The target was a DUF600 family protein from Gammaproteobacteria.

Target sequence: MTVDEIYLSIAQNMVSNLPENWLSAHIKAEIEGEDALGIKGGYKTENTEFQSFKLRNFDRKIFNDFESLHKITTEDSENKWNRAKFTLEPTGKFKMDFEWDQELADEVERLNNE

Starting nanobody, numbered sequentially along the chain: QVQLQESGGGLVQPGGSLRLSCAASGDISRILIMGWYRQSPGKQRELVATITVLGNTKHVYSVKGRFTISRENAKNAWYLQMNSLKPEDTGVYYCHAEHIGEPSSWGQGTQVTVSS

Modelled complex:
């Protein structure tokens, strides 16, 4: 899959789990270990403040999507990330933000050495 | 670009039924949400129903139980089955597609008239 196909897959999963009249939504991923990926996210509507997604209602491929994204985006680069935020608007506008969190990396390394 | 073409509109008596069809062609690979909107004269276009690529459907309250949106996975098409039609359902019906990272696509509209 290409990066663009992965973004589409993430967005398709998100919109299937959004209520009517949503205004903005995001999914956050964090690398919590070698085979451990944490996913969370939420949205706002006209009538409500931030609401969390019920991740049990997502198609499970969301985990494979972020795993594939990490592999593709880091395979040939010194640039790396252990946090990602995918933001989506009702118009289809989106943004993917990557971040390296050194405290998270240190904690993962500490846990791996226990 | 995606091109959308509606069909199936017409004149029907109250209590009657119509089935609208939307055919999508062109670069359909970026579609997130497919839907139907309607517009009465002098009013703004309003949502009627949506269906996502993964099959989740939503219907506005005024049409719940009477209208059903559906899609055919193999044909790049979605439909609006309209039963128990009322005069207030009269308007131009537009099919609509939301895309990731691109402006949405609209059909040209099909007239639905519910009149005794």
């Amino acid at each position: 899959m290409t990066v663009d196909e992965i973004y589409l897959s993430i967005a398709q999963n998100m919109v299937s789990n959004l209520p009517e009249n949503w205004l903005s939504a995001h999914i956050k991923a964090e690398i919590e270990g070698e085979d451990a990926l944490g996913i969370k996210g939420g949205y706002k509507t006209e009538n409500t403040e931030f609401q969390s997604f019920k991740l049990r209602n997502f198609d499970r491929k969301i985990f494979n999507d972020f795993e594939s994204l990490h592999k593709i985006t880091t395979e040939d680069s010194e640039n790396k990330w252990n946090r990602a935020k995918f933001t989506l608007e009702p118009t289809g506008k989106f943004k993917m933000d990557f971040e390296w969190d050194q405290e998270l990396a240190d904690e993962v390394e500490r846990l791996n050495n226990e | 670009q995606v091109q959308l073409q509606e069909s199936g509109g017409g004149l029907v008596q109250p209590g009657g039924s119509l089935r609208l069809s939307c055919a999508a062609s062109g670069d359909i690979s970026r579609i997130l949400i497919m839907g139907w909107y309607r517009q009465s004269p002098g009013k703004q276009r309003e949502l009627v129903a949506t269906i996502t690529v993964l099959g989740n459907t939503k219907h506005v309250y005024s049409v719940k139980g009477r209208f059903t949106i559906s899609r055919e996975n193999a044909k790049n098409a979605w439909y609006l089955q309209m039963n128990s039609l009322k005069p207030e359902d009269t308007g131009v019906y537009y099919c609509h597609a939301e895309h990731i990272g691109e402006p949405s696509s609209w059909g040209q509209g099909t007239q639905v008239t519910v009149s005794s």

Binding was never measured; every structure and outcome described here came from computational prediction.

The first candidate carried L32→Q in the binder's CDR1, where leucine rested against the target's helical residues A11 and Q12. In predicted binding, the advantage went to the parent sequence, the best design so far, by a wide margin. The variant could not be placed reliably on the target, perhaps because a polar amide was poorly suited to burial against alanine.

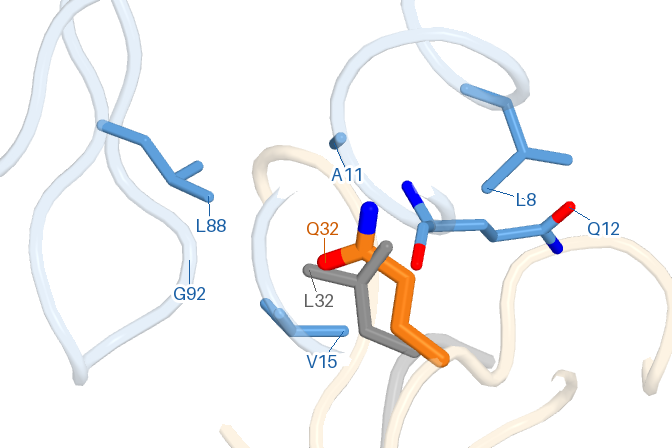
L32→Q (old side chain gray, new orange), overlaid on the parent's pose near target A11, Q12 and V15 (blue). Each close-up shows one of several predicted models, with close polar atoms joined by dashes; some don't hold up in repeat predictions, and the text doesn't count them.

Next came L54→W/E98→N/G101→V. In the parent, L54 of CDR2 touched target Q12, N13 and S16; in CDR3, E98 touched target T91 and G101 made a backbone-to-backbone hydrogen bond with target G92. Predicted binding deteriorated sharply. No dependable pose emerged, and although a branched valine might have disturbed the backbone pairing, no single mutation could be blamed.

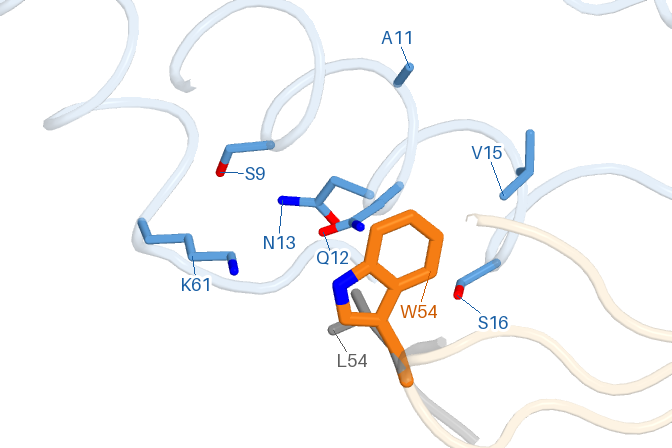
L54→W, overlaid on the parent's pose near target Q12, N13 and S16.

In R30→L/L32→P/H59→F, the outgoing arginine had grazed target D4 and L8, the leucine had met target A11 and Q12, and the histidine had no lasting contact. Modelled association was strongly disfavored relative to the parent. The binding mode again became uncertain. Proline could have distorted CDR1, though its effect was not isolated.

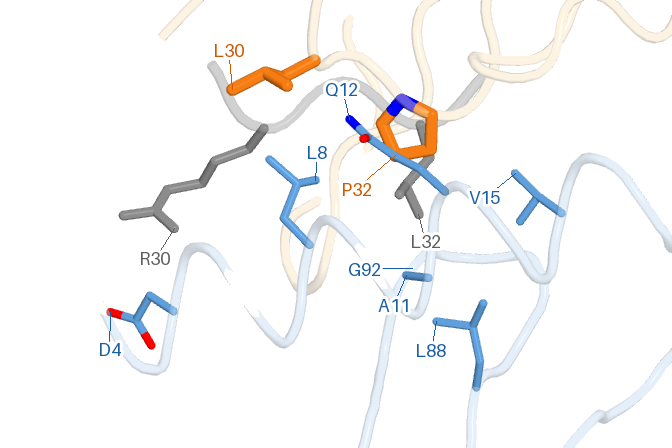
L32→P and R30→L, overlaid on the parent's pose near target D4, L8, A11 and Q12.

V53→A/N56→K/I100→L altered two CDR2 residues, lying against target Q12 and S16 respectively, and a CDR3 isoleucine that met target Y7, L8 and F94. The candidate was a predicted improvement and became the parent sequence. A53 and K56 kept their predecessors' partners and L100 added target A11, while binder K58 lost its packing against target E20. Leucine, branching farther from the backbone, may have fitted the hydrophobic patch better, but the gain belonged to the three mutations together.

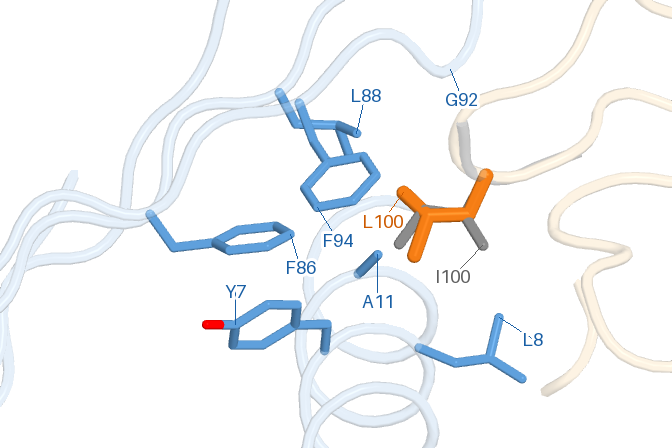
I100→L among target Y7, L8, A11 and F94.

L32→Y replaced a leucine that now touched target A11, Q12 and V15. It was predicted to underperform the parent by far. Tyrosine reached target L88 but left Q12, and the backbone hydrogen bond from binder I31 to target Q12 disappeared. The ring was probably too large to sit as leucine had.

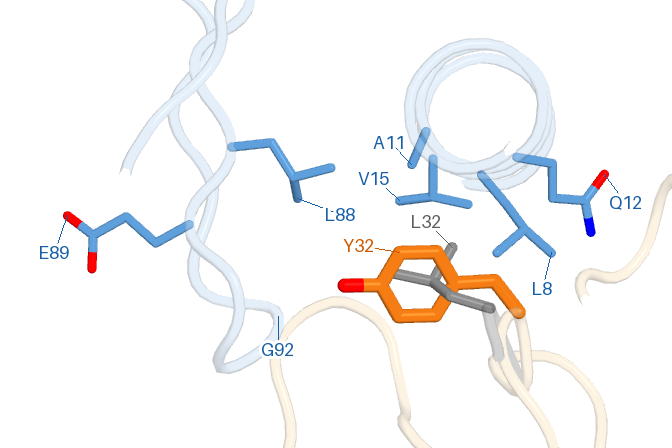
L32→Y near target A11, Q12, V15 and L88.

L100→V shortened the side chain lying against target Y7, L8, A11 and F94. The computed comparison gave the parent a large advantage. Valine retained only L8 and F94, suggesting that hydrophobicity was insufficient without the length to span the patch.

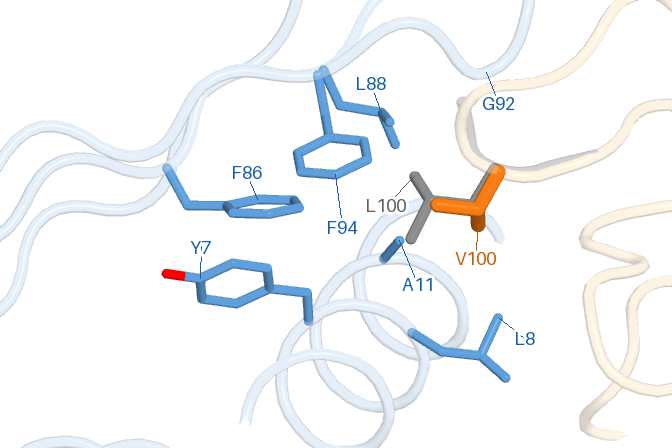
L100→V among target Y7, L8, A11 and F94.

A53→H/K58→M/L100→Q changed the alanine beside target Q12, a CDR2 lysine hydrogen-bonded to the backbone of target L18, and the same CDR3 leucine. Expected binding fell steeply, and no credible complex was obtained. Methionine could not supply lysine's hydrogen bond, and glutamine brought polarity to a nonpolar patch; either may have contributed.

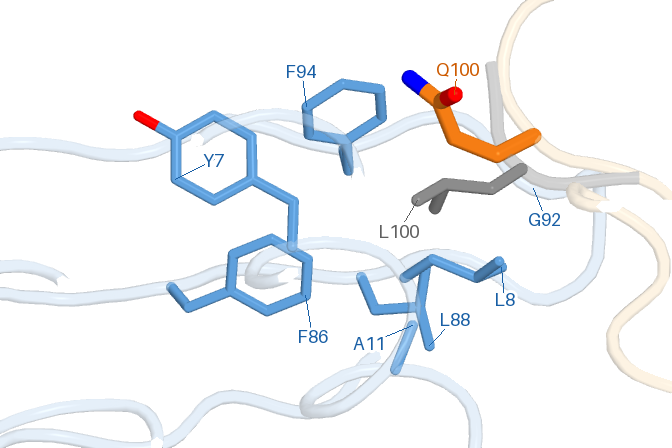
L100→Q, overlaid on the parent's pose among target Y7, L8, A11 and F94.

A53→T was then tried alone, at the position facing target Q12. Predicted association was about on par with the parent, which was retained. Threonine kept the same contact, so the site appeared to tolerate a little more bulk without rewarding it.

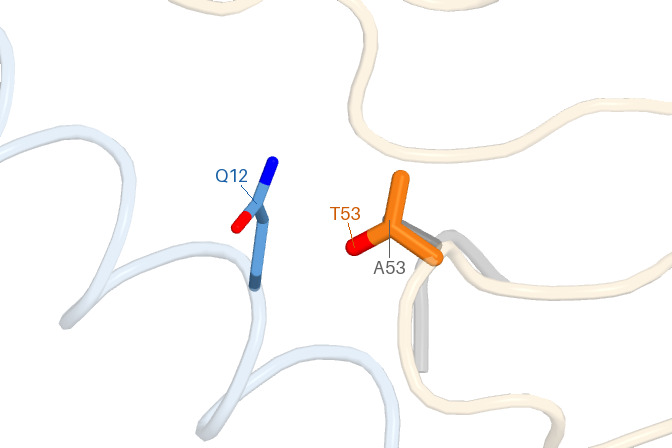
A53→T beside target Q12.

I31→H/K56→T/G101→L involved two residues whose backbones bonded to the target, I31 to Q12 and G101 to G92, and the lysine against target S16. The result was a large predicted regression. T56 stayed on S16, but H31 only brushed Q12, and L101 leaned on target D4 and F94 without bonding to G92. Losing both backbone bonds was a plausible cause, the new packing apparently being no substitute.

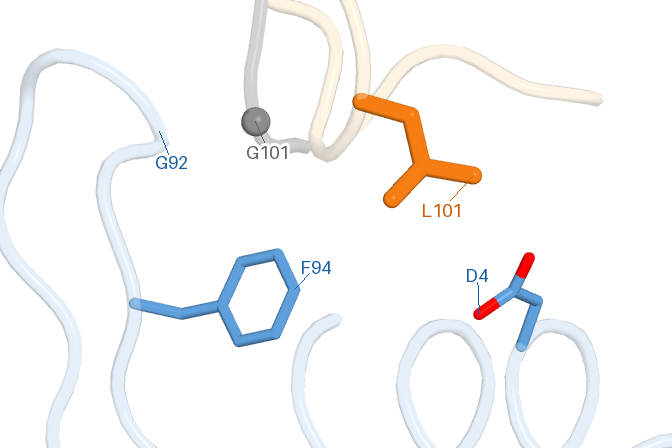
G101→L near target D4, G92 and F94.

E98→I replaced a glutamate that by now only skimmed the target's loop residues P90 and T91. It outperformed the parent in the prediction and was carried forward. Isoleucine touched those residues and target G92 just as lightly, and binder I31 lost its hydrogen bond to target Q12, so the contacts did not explain the gain. Removing a charge that had no partner on the target may have helped.

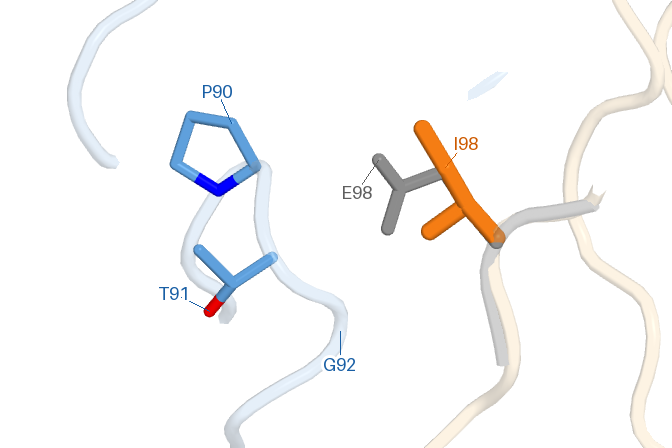
E98→I near target P90, T91 and G92.

I31→P/T52→S/L100→V altered an isoleucine now barely reaching target Q12, a CDR2 threonine that packed against target V15 and S16 and hydrogen-bonded to S16, and the leucine on the hydrophobic patch. The modelled advantage lay heavily with the parent. P31 regained the backbone bond to Q12, and S52, lacking threonine's methyl group, kept its bond but lost its packing. V100 again gave up target Y7 and A11, and its earlier showing alone suggested it could account for much of the decline.

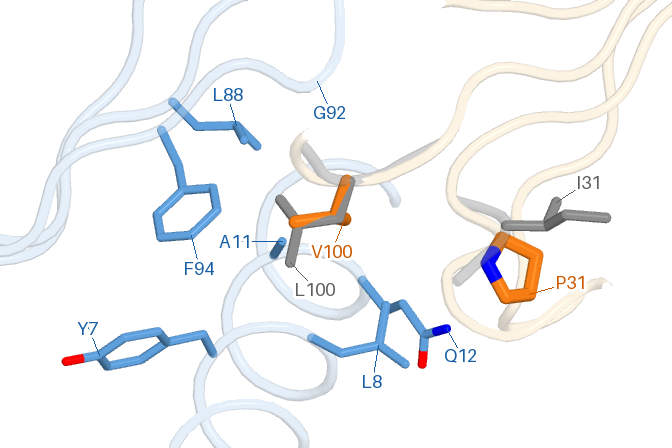
L100→V and I31→P near target Y7, L8, A11, Q12 and F94.

L32→Y was revisited in the current parent, where leucine still met target A11, Q12 and V15. Predicted binding again deteriorated greatly. Tyrosine traded Q12 for target L88 and G92. Because this parent already lacked the hydrogen bond at binder I31, the fit of the ring itself seemed the likelier problem on both occasions.

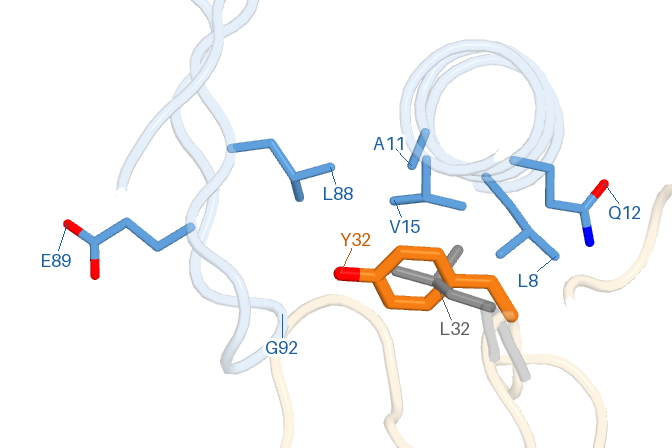
L32→Y near target A11, Q12, V15, L88 and G92.

K56→R exchanged a lysine that lay against target S16 and now also bonded to its backbone. Computed association was comparable to that of the parent, which stayed in place. Arginine reproduced both interactions, as suited another long, positively charged donor.

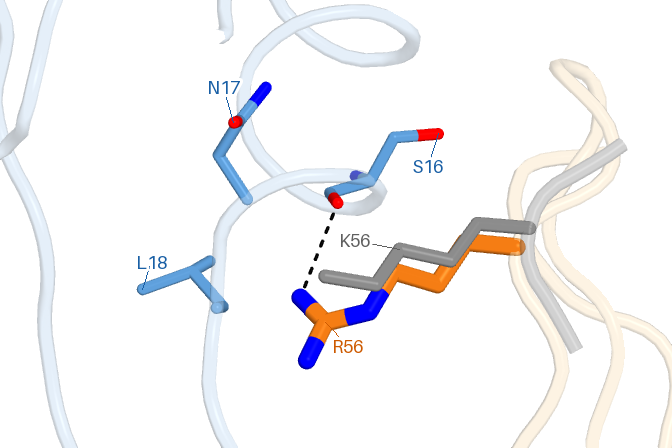
K56→R beside target S16, N17 and L18.

S29→T/A53→R/K58→N changed a CDR1 serine grazing target L8 and Q12, the alanine against Q12, and the lysine bonded to the backbone of target L18. This was a predicted regression. T29 grazed only L8, R53 stayed on Q12, and the shorter N58 bonded to target E20 instead. Binder K56 picked up the L18 bond, while binder L32 lost target V15. The rearrangement may have loosened packing on the helix, but its source was not isolated.

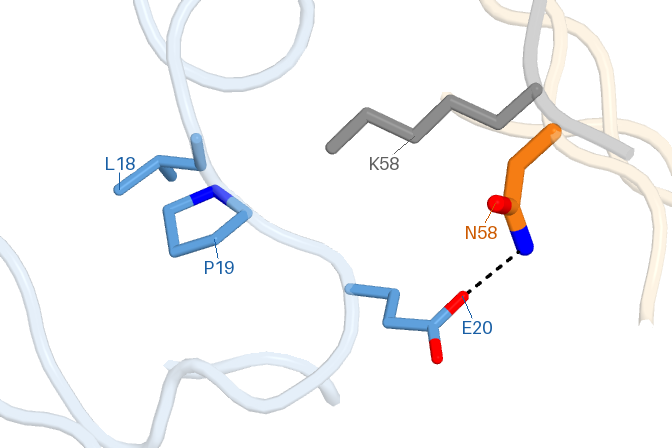
K58→N beside target L18, P19 and E20.

R30→P removed an arginine in faint contact with target D4, L8 and F94. It was predicted to underperform the parent. Proline packed more firmly against L8, but may have constrained CDR1 unfavorably or forfeited a weak attraction to the acidic D4.

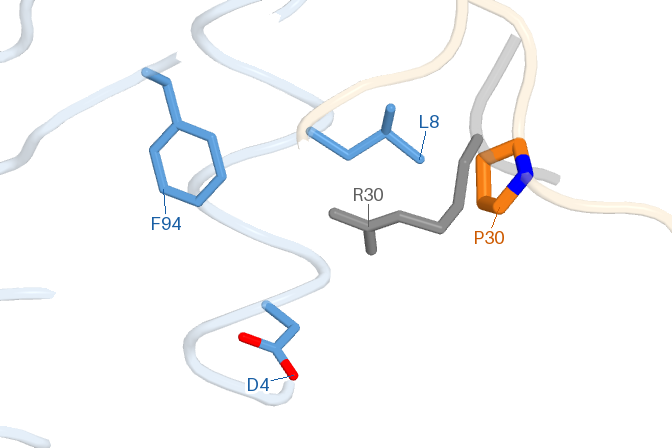
R30→P near target D4, L8 and F94.

A53→T/L54→F/K56→H altered three CDR2 residues along the target helix: alanine on Q12, leucine on Q12, N13 and S16, and lysine bonded to the S16 backbone. The predicted advantage went to the parent. T53 kept its contact, F54 extended to target D59 and K61, and H56 touched S16 without the bond. Threonine had been tolerated alone, which cast suspicion on the two rings or on the combination.

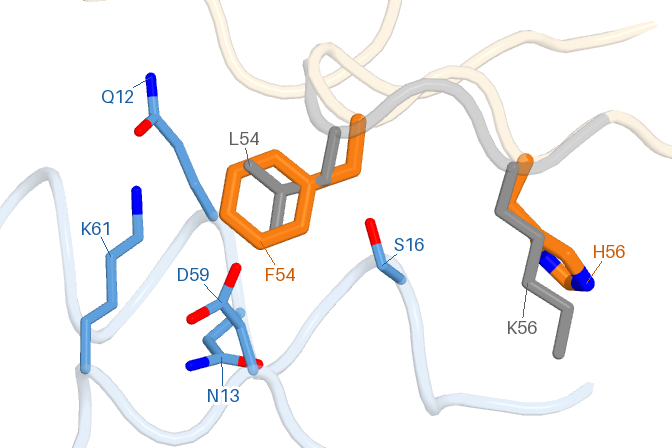
L54→F and K56→H near target Q12, N13, S16, D59 and K61.

L54→Y changed only the leucine against target Q12, N13 and S16. Modelled binding held roughly steady, and the mutation was not adopted. Tyrosine exchanged Q12 for target D59, suggesting that this largely polar surface could accommodate a ring but gained little from it.

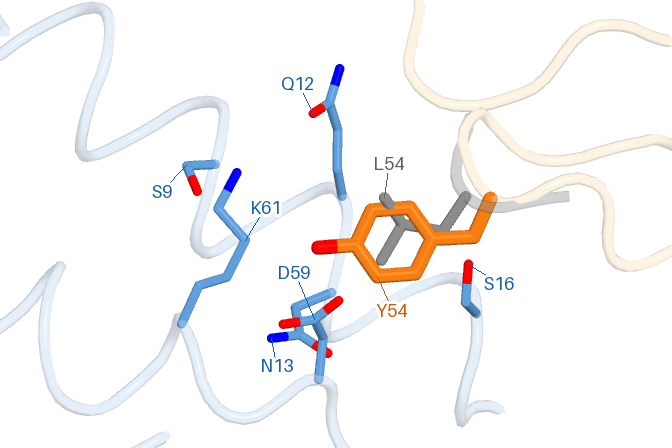
L54→Y near target Q12, N13, S16 and D59.

H99→F replaced a CDR3 histidine only marginally in touch with target T91 and G92. Predicted association was favored over the parent, and the candidate took its place. Phenylalanine was equally peripheral, yet binder I31 recovered its backbone bond to target Q12. The benefit may have been indirect, arising from better support of the binder's own loops.

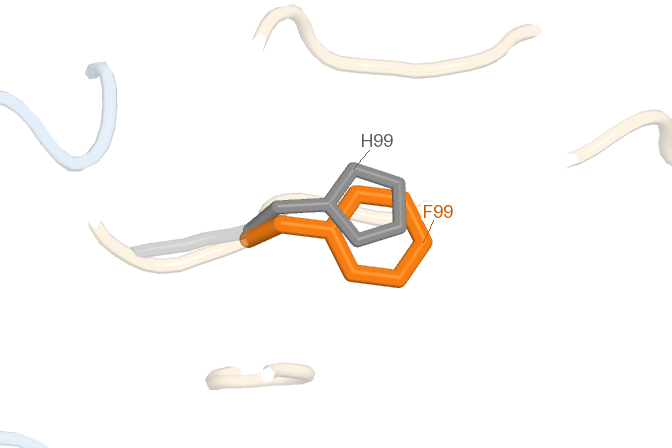
H99→F, with no target residue close enough to be drawn.

K56→Q replaced the lysine that packed against target S16 and bonded to its backbone. The prediction showed essentially no change, and lysine was kept. Glutamine preserved only the packing, implying that neither the bond nor the positive charge was essential here.

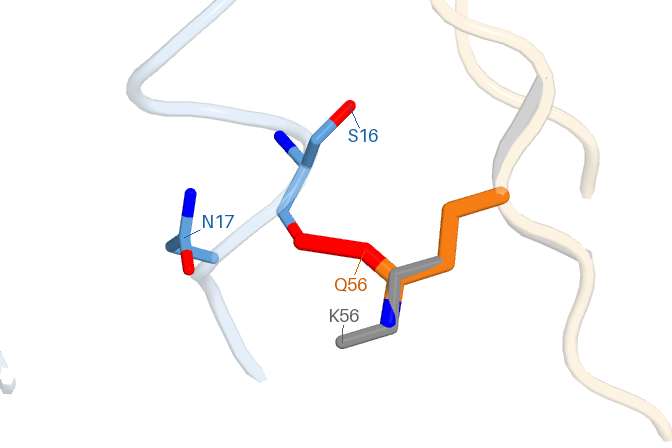
K56→Q beside target S16 and N17.

The best design overall carried V53→A/N56→K/E98→I/H99→F/I100→L. It had a confidently modelled interface and was predicted to bind far better than the starting nanobody.

Final sequence: QVQLQESGGGLVQPGGSLRLSCAASGDISRILIMGWYRQSPGKQRELVATITALGKTKHVYSVKGRFTISRENAKNAWYLQMNSLKPEDTGVYYCHAIFLGEPSSWGQGTQVTVSS

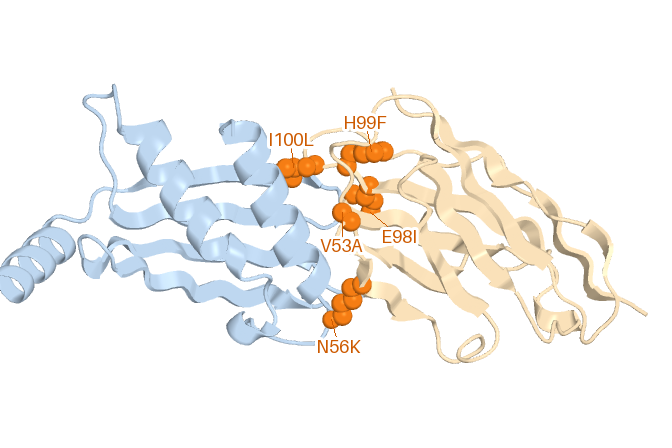
The final complex, with the target pale blue, the binder pale orange and side chains differing from the start as orange spheres.

Taken together, the predictions favored well-fitted aliphatic side chains against the target's first helix and the neighboring strand. Leucine at binder position 100 spanned target Y7, L8, A11 and F94, where valine appeared too short. Leucine at binder position 32 covered target A11, Q12 and V15, and both glutamine and tyrosine were strongly disfavored there.

Around these anchors, the favored design kept binder I33 on target V15 and hydrogen bonds from T52 to target S16, K58 to the target L18 backbone, G101 to target G92, and the I31 backbone to target Q12. The I31 bond was dispensable in one improvement; the others were never removed singly, so retaining them was a precaution.

The predictions were more permissive elsewhere in CDR2, accepting alanine or threonine at 53, leucine or tyrosine at 54, and lysine, arginine or glutamine at 56. They favored hydrophobic residues at binder positions 98 and 99, despite little direct contact, and disfavored proline at 30. Reaching additional target residues with a larger ring brought no predicted gain at 32 or 54.